Recognition of a cyanobacterial GNAT acetyltransferase by a nanobody

A surface that mixes aromatic and aliphatic side chains with charged groups and exposed backbone poses a double problem: a binder must cover the nonpolar parts while compensating the polar ones for the water they lose. The site considered here, on a GNAT family acetyltransferase from Cyanophyceae, was such a surface, built from helices, strands and loops.

Target sequence: MQVTLASLEDLDEVSRLFDQYRVFYNQSSDLDAATKFLQERFQNQDSTVLIARDCDRVVGFTQLYPSFSSVSMKRVWILNDLFVDALYRKQGIAKLLMNAAEQSDLF

Starting nanobody (VHH): QVQLVESGGGLVQAGGSLRLSCAVSGRISDKDASGWFRQAPGKEREFVATILPVFDVTLYADSVKGRFTISRDTAKNMVFLQMNSLKIEDTALYYCAVASGGGPPRSMLLGENLYWGQGTQVTVSS

Predicted complex (target, then binder):
């Protein structure tokens, strides 16, 4: 199980999970819209996405949005989304994602 | 609507422990984050801890890590905060909160779109 920073190369797999995440929280499935939304985030570099992999399969993700503190003059990251594939829950994957985000100073 | 009632606050000496309870009426599920906030006199309400059972996630403010433990009994609609090694700086009105309508951790961390309890006072003396 590995946690990595997602890029456009991961778009299709992250989009699959992002669509599932939206359905999990009572939105309608729309994979094309999910893909376009995430593509824009990657292309504009206006979010940070960490993904968990089981071998080559993406099984979880977290997405953080940037904000800023003017007083401290630094970027602050807001943990916006967290999701783990239903078949992989209760295996510590969300904790791995949170730990990776913390070690990367995204918290 | 969802109603929350906190209990377990009180006066305790520094180094002591308290356990806060929050009874939640109405429907909440494993998908809904629950948490605790606190407000000291003259300060803004601040995040303390959150739990999101569906993913087995707990998160804590840096100031309480290692001393406080959040837990939840989803079947009984109860949220708990075990507070150990209490410091004078922990004196505050403690609020239970649950996320409205599910969704990501953002709501709990930012204090947005939450149902709130009335609060229970914790006072730590030297």
């Amino acid at each position: 199980m590995q946690v990595t920073l997602a890029s456009l190369e991961d778009l299709d797999e992250v989009s699959r999970l992002f669509d599932q995440y939206r359905v999990f929280y009572n939105q309608s499935s729309d994979l094309d819209a999910a893909t376009k939304f995430l593509q824009e985030r990657f292309q504009n570099q206006d979010s940070t996405v960490l993904i968990a992999r089981d071998c080559d399969r993406v099984v979880g993700f977290t997405q953080l949005y940037p904000s800023f503190s003017s007083v401290s003059m630094k970027r602050v990251w807001i943990l916006n989304d967290l999701f783990v594939d239903a078949l992989y829950r209760k295996q510590g994957i969300a904790k791995l994602l949170m730990n990776a985000a913390e070690q990367s100073d995204l918290f | 609507q969802v109603q929350l009632v906190e209990s377990g606050g009180g006066l305790v000496q520094a180094g002591g422990s308290l356990r806060l309870s929050c009874a939640v009426s109405g429907r909440i599920s494993d998908k809904d984050a629950s948490g605790w906030f606190r407000q000291a006199p003259g300060k803004e309400r601040e995040f303390v801890a959150t739990i999101l059972p569906v993913f087995d996630v707990t998160l804590y403010a840096d100031s309480v890590k290692g001393r406080f433990t959040i837990s939840r009994d989803t079947a009984k609609n109860m949220v708990f905060l075990q507070m150990n090694s209490l410091k004078i700086e922990d004196t505050a009105l403690y609020y239970c909160a649950v996320a409205s309508g599910g969704g990501p951790p953002r709501s709990m961390l930012l204090g947005e779109n939450l149902y709130w309890g009335q609060g229970t006072q914790v006072t730590v003396s030297s």

All structures and binding outcomes described here were predicted by computation rather than measured. Residues are numbered sequentially along each chain, not by an antibody scheme.

1. K31Y replaced a CDR1 lysine that lay against target Phe24, hydrogen-bonded to its backbone, and used its own backbone to bond to target Tyr25. The mutation was predicted to render the binder far less potent. No reliable bound arrangement emerged, so the cause was uncertain, although a bulky ring may have been unable to reproduce the lysine's flexible reach.

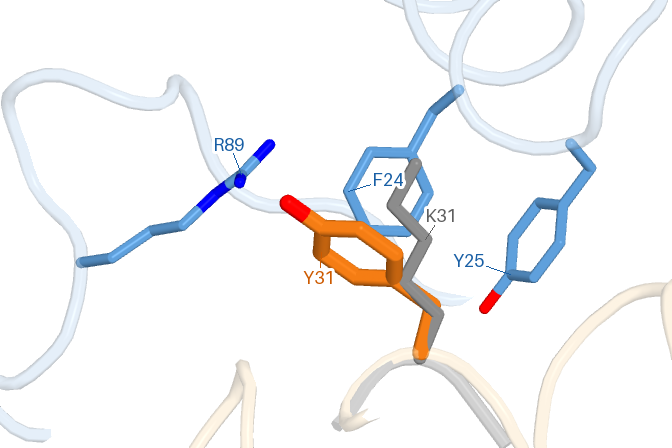
K31Y near target Phe24, Tyr25 and Arg89, with the old side chain gray, the new one orange and target residues blue. Dashes in these pictures mark polar contacts in a single prediction; only those that persist from model to model count as bonds in the text.

2. F55Y added a hydroxyl to a CDR2 ring nestled among target Phe24, Leu82, Phe83, Val84 and Arg89. Of the two, the starting design and this variant, the better predicted binder was the starting design. Tyrosine reached target Ala94 and hydrogen-bonded to the Val84 backbone, but both it and binder Val54 left target Phe24. Accommodating the hydroxyl probably displaced the loop.

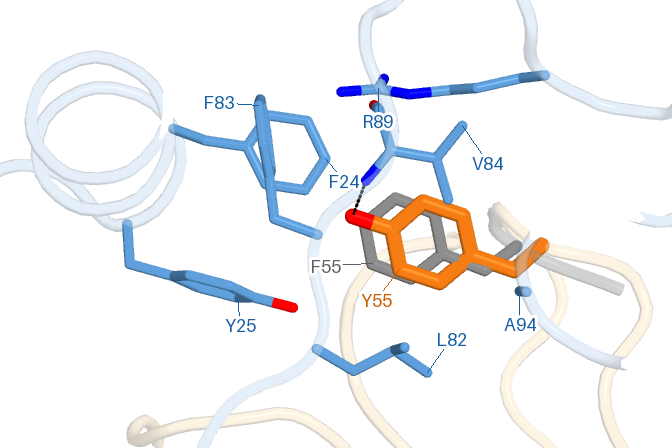
F55Y among target Phe24, Leu82, Val84, Arg89 and Ala94.

3. P104M exchanged a CDR3 proline that rested on target Asn80. In essence, the mutation pushed modelled binding neither up nor down, and it was not kept. Methionine only grazed Asn80, and binder Val57 lost target Ala94. The longer side chain apparently found nothing useful to cover.

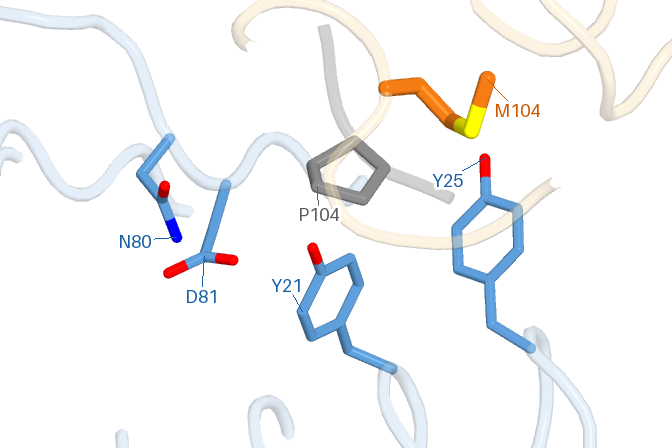
P104M near target Tyr21, Tyr25, Asn80 and Asp81.

4. K31N shortened the CDR1 residue that hydrogen-bonded to target Phe24 and Tyr25. Where this mutation was made, predicted affinity slipped. Asparagine still touched Phe24, but the hydrogen bonds were gone, suggesting that contact alone could not replace them.

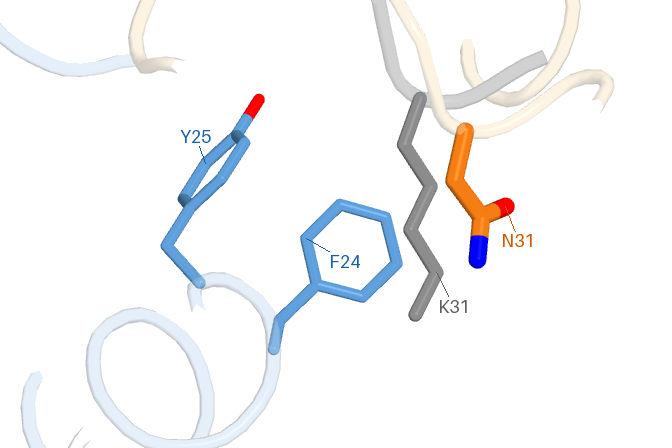
K31N beside target Phe24 and Tyr25.

5. F55A removed the CDR2 ring from its place between target Phe24, Arg89 and the strand from Leu82 to Val84. The mutation greatly worsened computed binding. The nanobody could not be placed with confidence, plausibly because a methyl group left most of the ring's space empty.

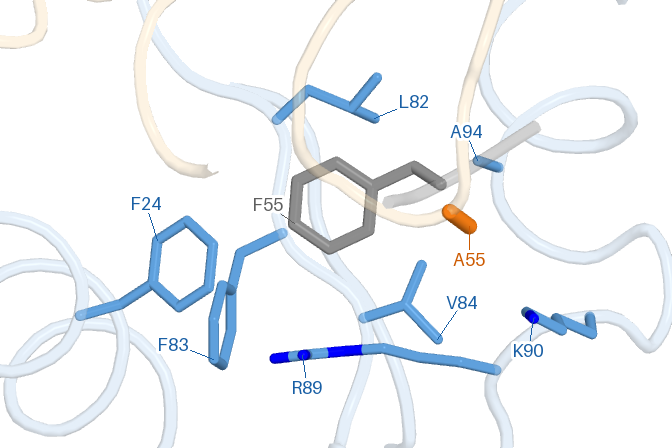
F55A among target Phe24, Leu82, Phe83, Val84 and Arg89.

6. K31S put a small hydroxyl side chain in place of the lysine bonded to target Phe24 and Tyr25. In the model, this left the binder less sticky toward the target. Like asparagine, serine kept contact with Phe24 without the hydrogen bonds, and was probably too short to reach the target backbone.

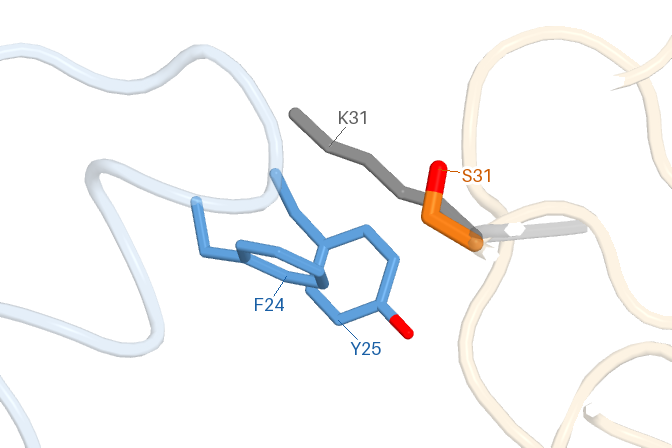
K31S beside target Phe24 and Tyr25.

7. P53V altered a CDR2 proline whose backbone hydrogen-bonded to target Lys90. The mutation rendered the binder more potent in the prediction and was carried forward. Valine kept that bond, while binder Val57 gained target Met98 and binder Arg106 lost target Ile78. Since valine made no new contact itself, the benefit may have come from letting the loop settle differently.

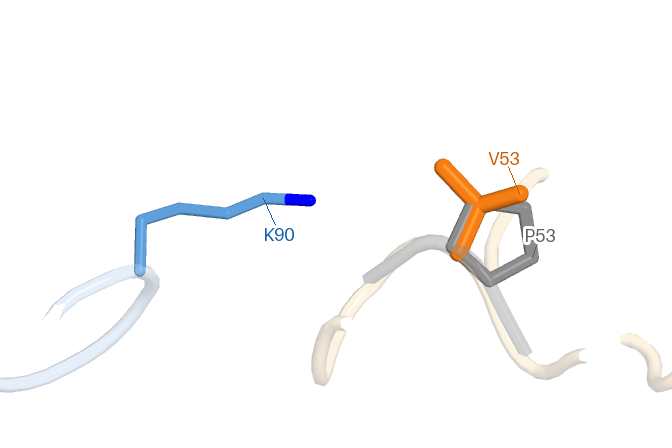
P53V beside target Lys90.

8. V54P changed the next CDR2 residue, which leaned on target Phe24. Between this variant and the best design so far, the latter was by far the better predicted binder. Proline still met Phe24, but binder Lys31 lost its backbone bond to target Tyr25, binder Asp56 its salt bridge to target Lys95, and binder Val57 its contact with target Met98. Such scattered losses suggested that a constrained backbone had shifted the whole fit.

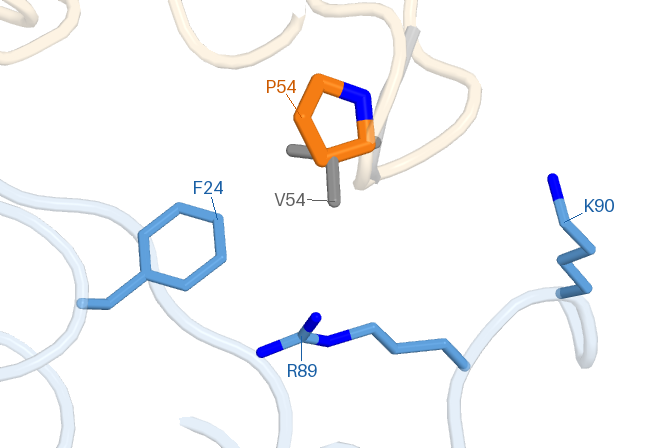
V54P near target Phe24, Arg89 and Lys90.

9. P105E introduced a carboxylate where a CDR3 proline lay against target Leu79. This pushed computed binding downward. Glutamate contacted target Asn80 instead, and binder Arg106 lost its hydrogen bond to that residue. A charged group was probably a poor partner for the nonpolar leucine.

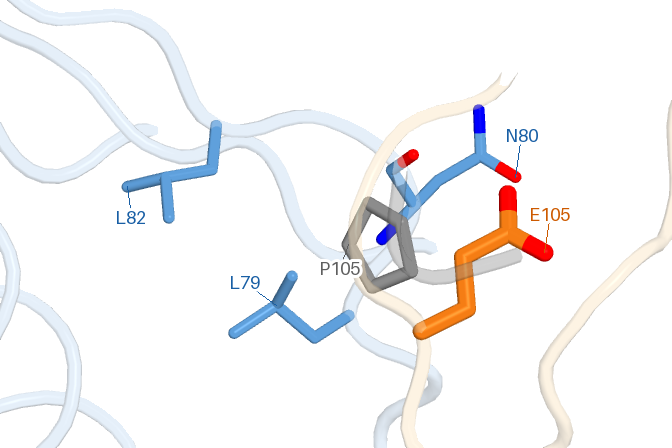
P105E near target Leu79, Asn80 and Leu82.

10. V57D replaced a CDR2 valine in contact with target Leu82, Ala94 and Met98. With this mutation, expected affinity fell steeply. No dependable complex was obtained, but the cost of stripping water from a carboxylate against a hydrophobic patch offered a likely explanation.

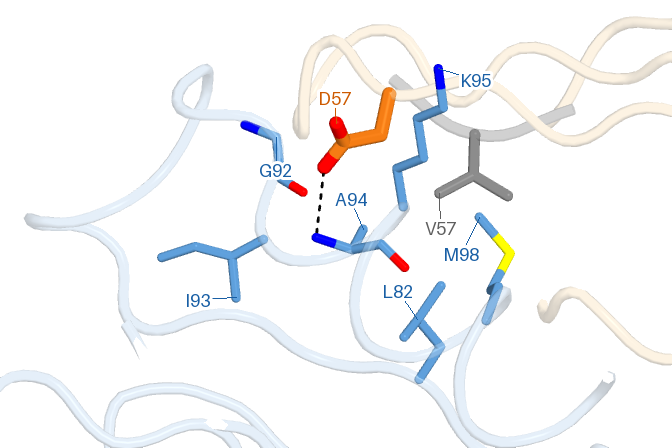
V57D near target Leu82, Ala94, Lys95 and Met98.

11. F55L substituted a branched aliphatic group for the CDR2 ring that touched target Phe24, Leu82, Phe83, Val84 and Arg89. Predicted binding became much worse. Leucine lost the aromatic partners Phe24 and Phe83, and binder Val57 parted from target Leu82. Hydrophobicity alone seemed insufficient without the ring's flat shape and reach.

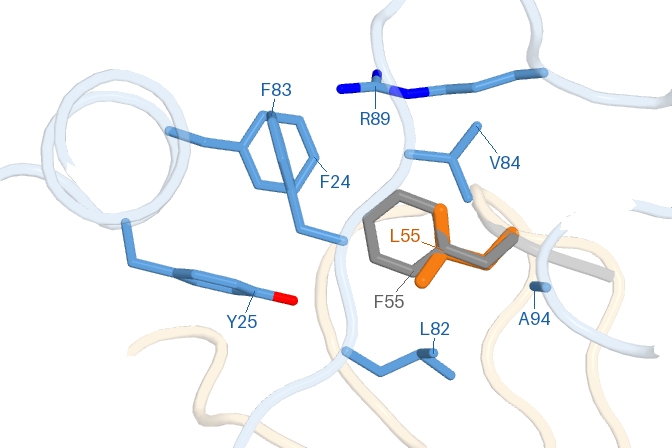
F55L among target Phe24, Leu82, Phe83, Val84 and Arg89.

12. S100G removed a CDR3 side chain that had no lasting contact with the target. The modelled binder was about as sticky as before, and serine was retained. Glycine made no lasting contact either, consistent with a position outside the interface.

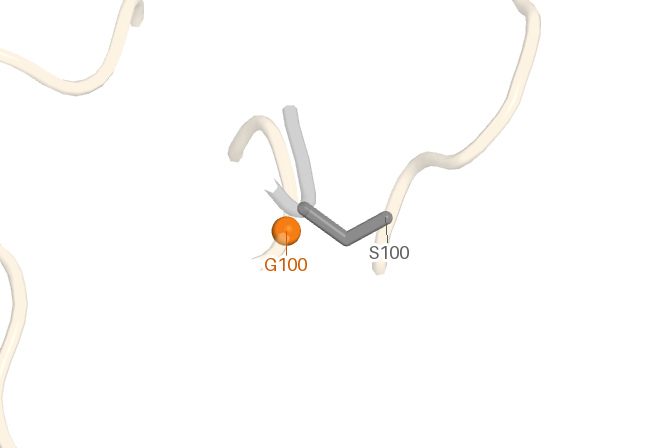
S100G, with no target residue close enough to be drawn.

13. P105I placed a branched hydrocarbon at the CDR3 position resting on target Leu79. The mutation was predicted to make the binder more potent, and it joined P53V. Isoleucine stayed on Leu79 and binder Val54 gained target Arg89, although binder Asp56 lost its salt bridge to target Lys95 and binder Val57 left target Leu82. These exchanges did not clearly explain the gain; isoleucine may simply have fitted the nonpolar surface better.

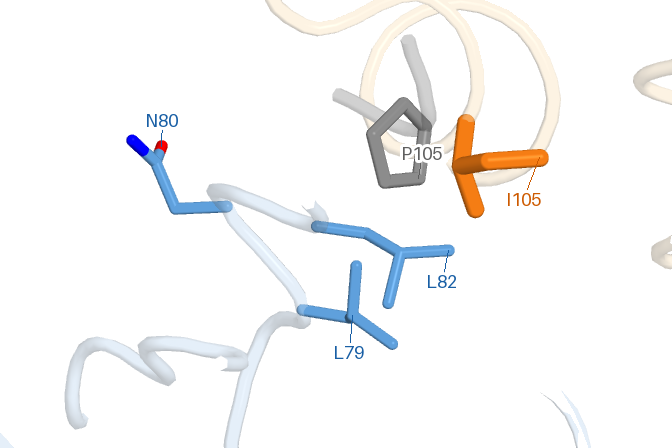
P105I near target Leu79, Asn80 and Leu82.

14. F55N put a small amide where the CDR2 ring met target Phe24, Arg89 and the Leu82 to Val84 strand. Of the two designs, the prediction favored the best design so far over the variant. Asparagine touched only target Leu82 and Ala94, again pointing to lost aromatic packing. The contacts did not explain why the penalty was milder than for leucine, which was tested before P105I.

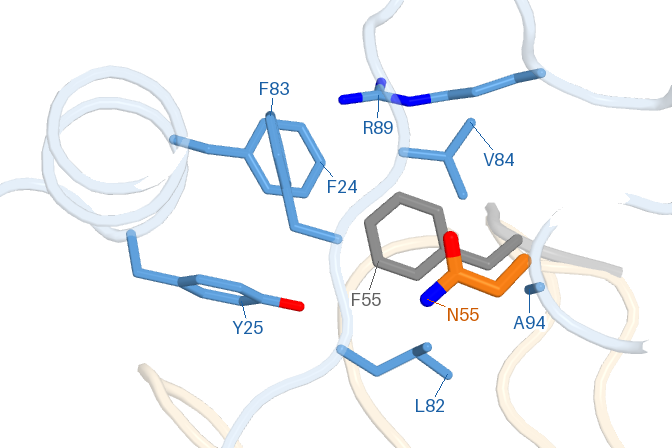
F55N among target Phe24, Leu82, Phe83, Val84 and Ala94.

15. G102L added a side chain to a CDR3 glycine that only brushed target Tyr25. The mutation pushed predicted binding upward and was kept with P53V+P105I. Leucine lay against target Tyr21, Arg22 and Tyr25, probably burying a helical surface of aromatic rings and arginine methylenes that glycine had left uncovered.

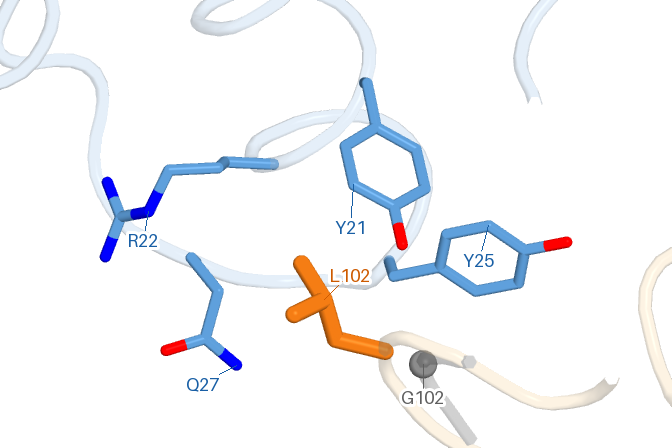
G102L near target Tyr21, Arg22, Tyr25 and Gln27.

16. L102P exchanged that leucine, seated on target Tyr21, Arg22 and Tyr25, for proline. Where this change was made, computed affinity declined. Only the Tyr25 contact survived, suggesting that the compact ring could not span the same stretch of helix.

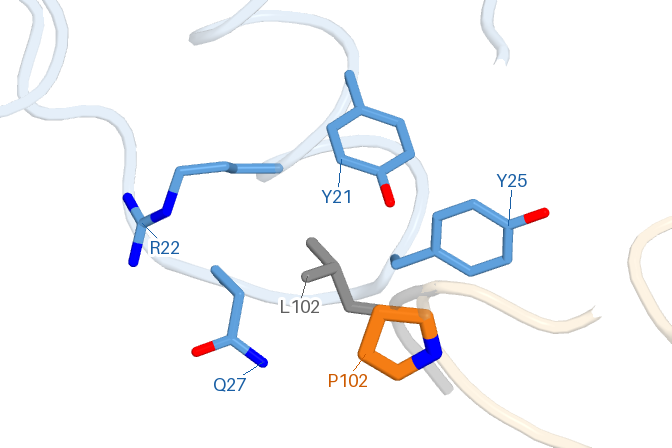
L102P near target Tyr21, Arg22, Tyr25 and Gln27.

17. G103M enlarged a CDR3 glycine whose backbone hydrogen-bonded to target Tyr21. The mutation tended to leave predicted binding alone and was not adopted. The bond persisted, methionine added no contact, and binder Leu102 lost target Arg22. This position appeared to contribute mainly through its backbone.

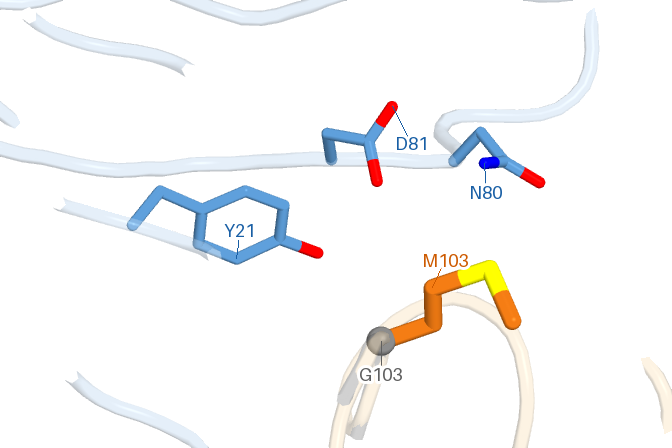
G103M near target Tyr21, Asn80 and Asp81.

18. G101W installed an indole at a CDR3 glycine that scarcely reached target Tyr25. The binder was predicted to be no more or less sticky, and glycine stayed. Tryptophan likewise only skimmed Tyr25, although binder Ile105 gained target Leu82. The large ring presumably remained mostly in solvent.

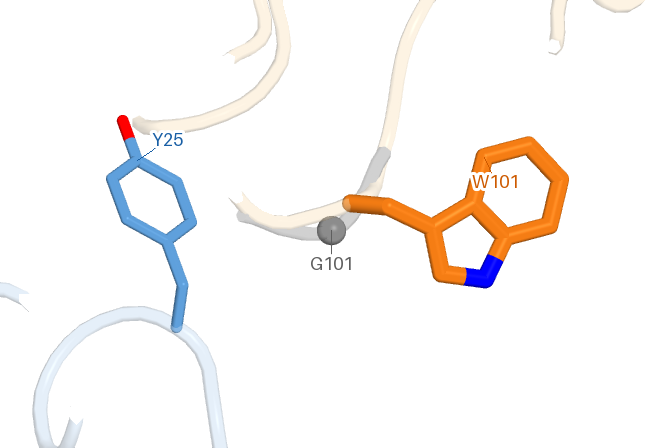
G101W beside target Tyr25.

The best design overall was P53V+G102L+P105I. Its interface was modelled with confidence, and it was predicted to bind far better than the starting nanobody.

Final sequence: QVQLVESGGGLVQAGGSLRLSCAVSGRISDKDASGWFRQAPGKEREFVATILVVFDVTLYADSVKGRFTISRDTAKNMVFLQMNSLKIEDTALYYCAVASGLGPIRSMLLGENLYWGQGTQVTVSS

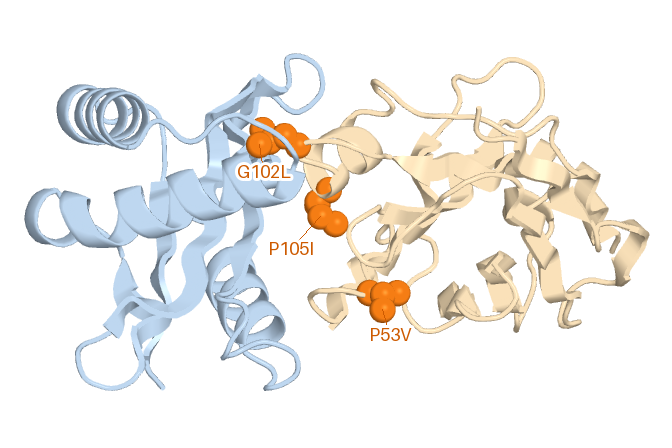
The final complex, with the target pale blue, the binder pale orange and the side chains of P53V+G102L+P105I as orange spheres.

Taken together, the predictions favored a binder that covered this target's nonpolar patches with well-fitted side chains while preserving hydrogen bonds. In CDR2, they preferred Phe55 to every replacement tried, its ring bridging target Phe24, Arg89 and the Leu82 to Val84 strand. Binder Val54 lay on target Phe24, binder Val57 and Leu59 covered target Met98, and valine was preferred to proline at binder position 53. In CDR1, they favored the long Lys31, hydrogen-bonded to target Phe24 and Tyr25. In CDR3, they favored aliphatic groups, with Leu102 on the target helix bearing Tyr21 and Tyr25, and Ile105 on target Leu79. Binder Arg106 bonded to target Asn80, although, like Leu59, it was never varied.

The predictions disfavored carboxylates at binder positions 57 and 105, proline at 54 and 102, and tyrosine or short polar residues at 31. Extra bulk at binder positions 101, 103 and 104 found no new surface to cover and brought no expected gain.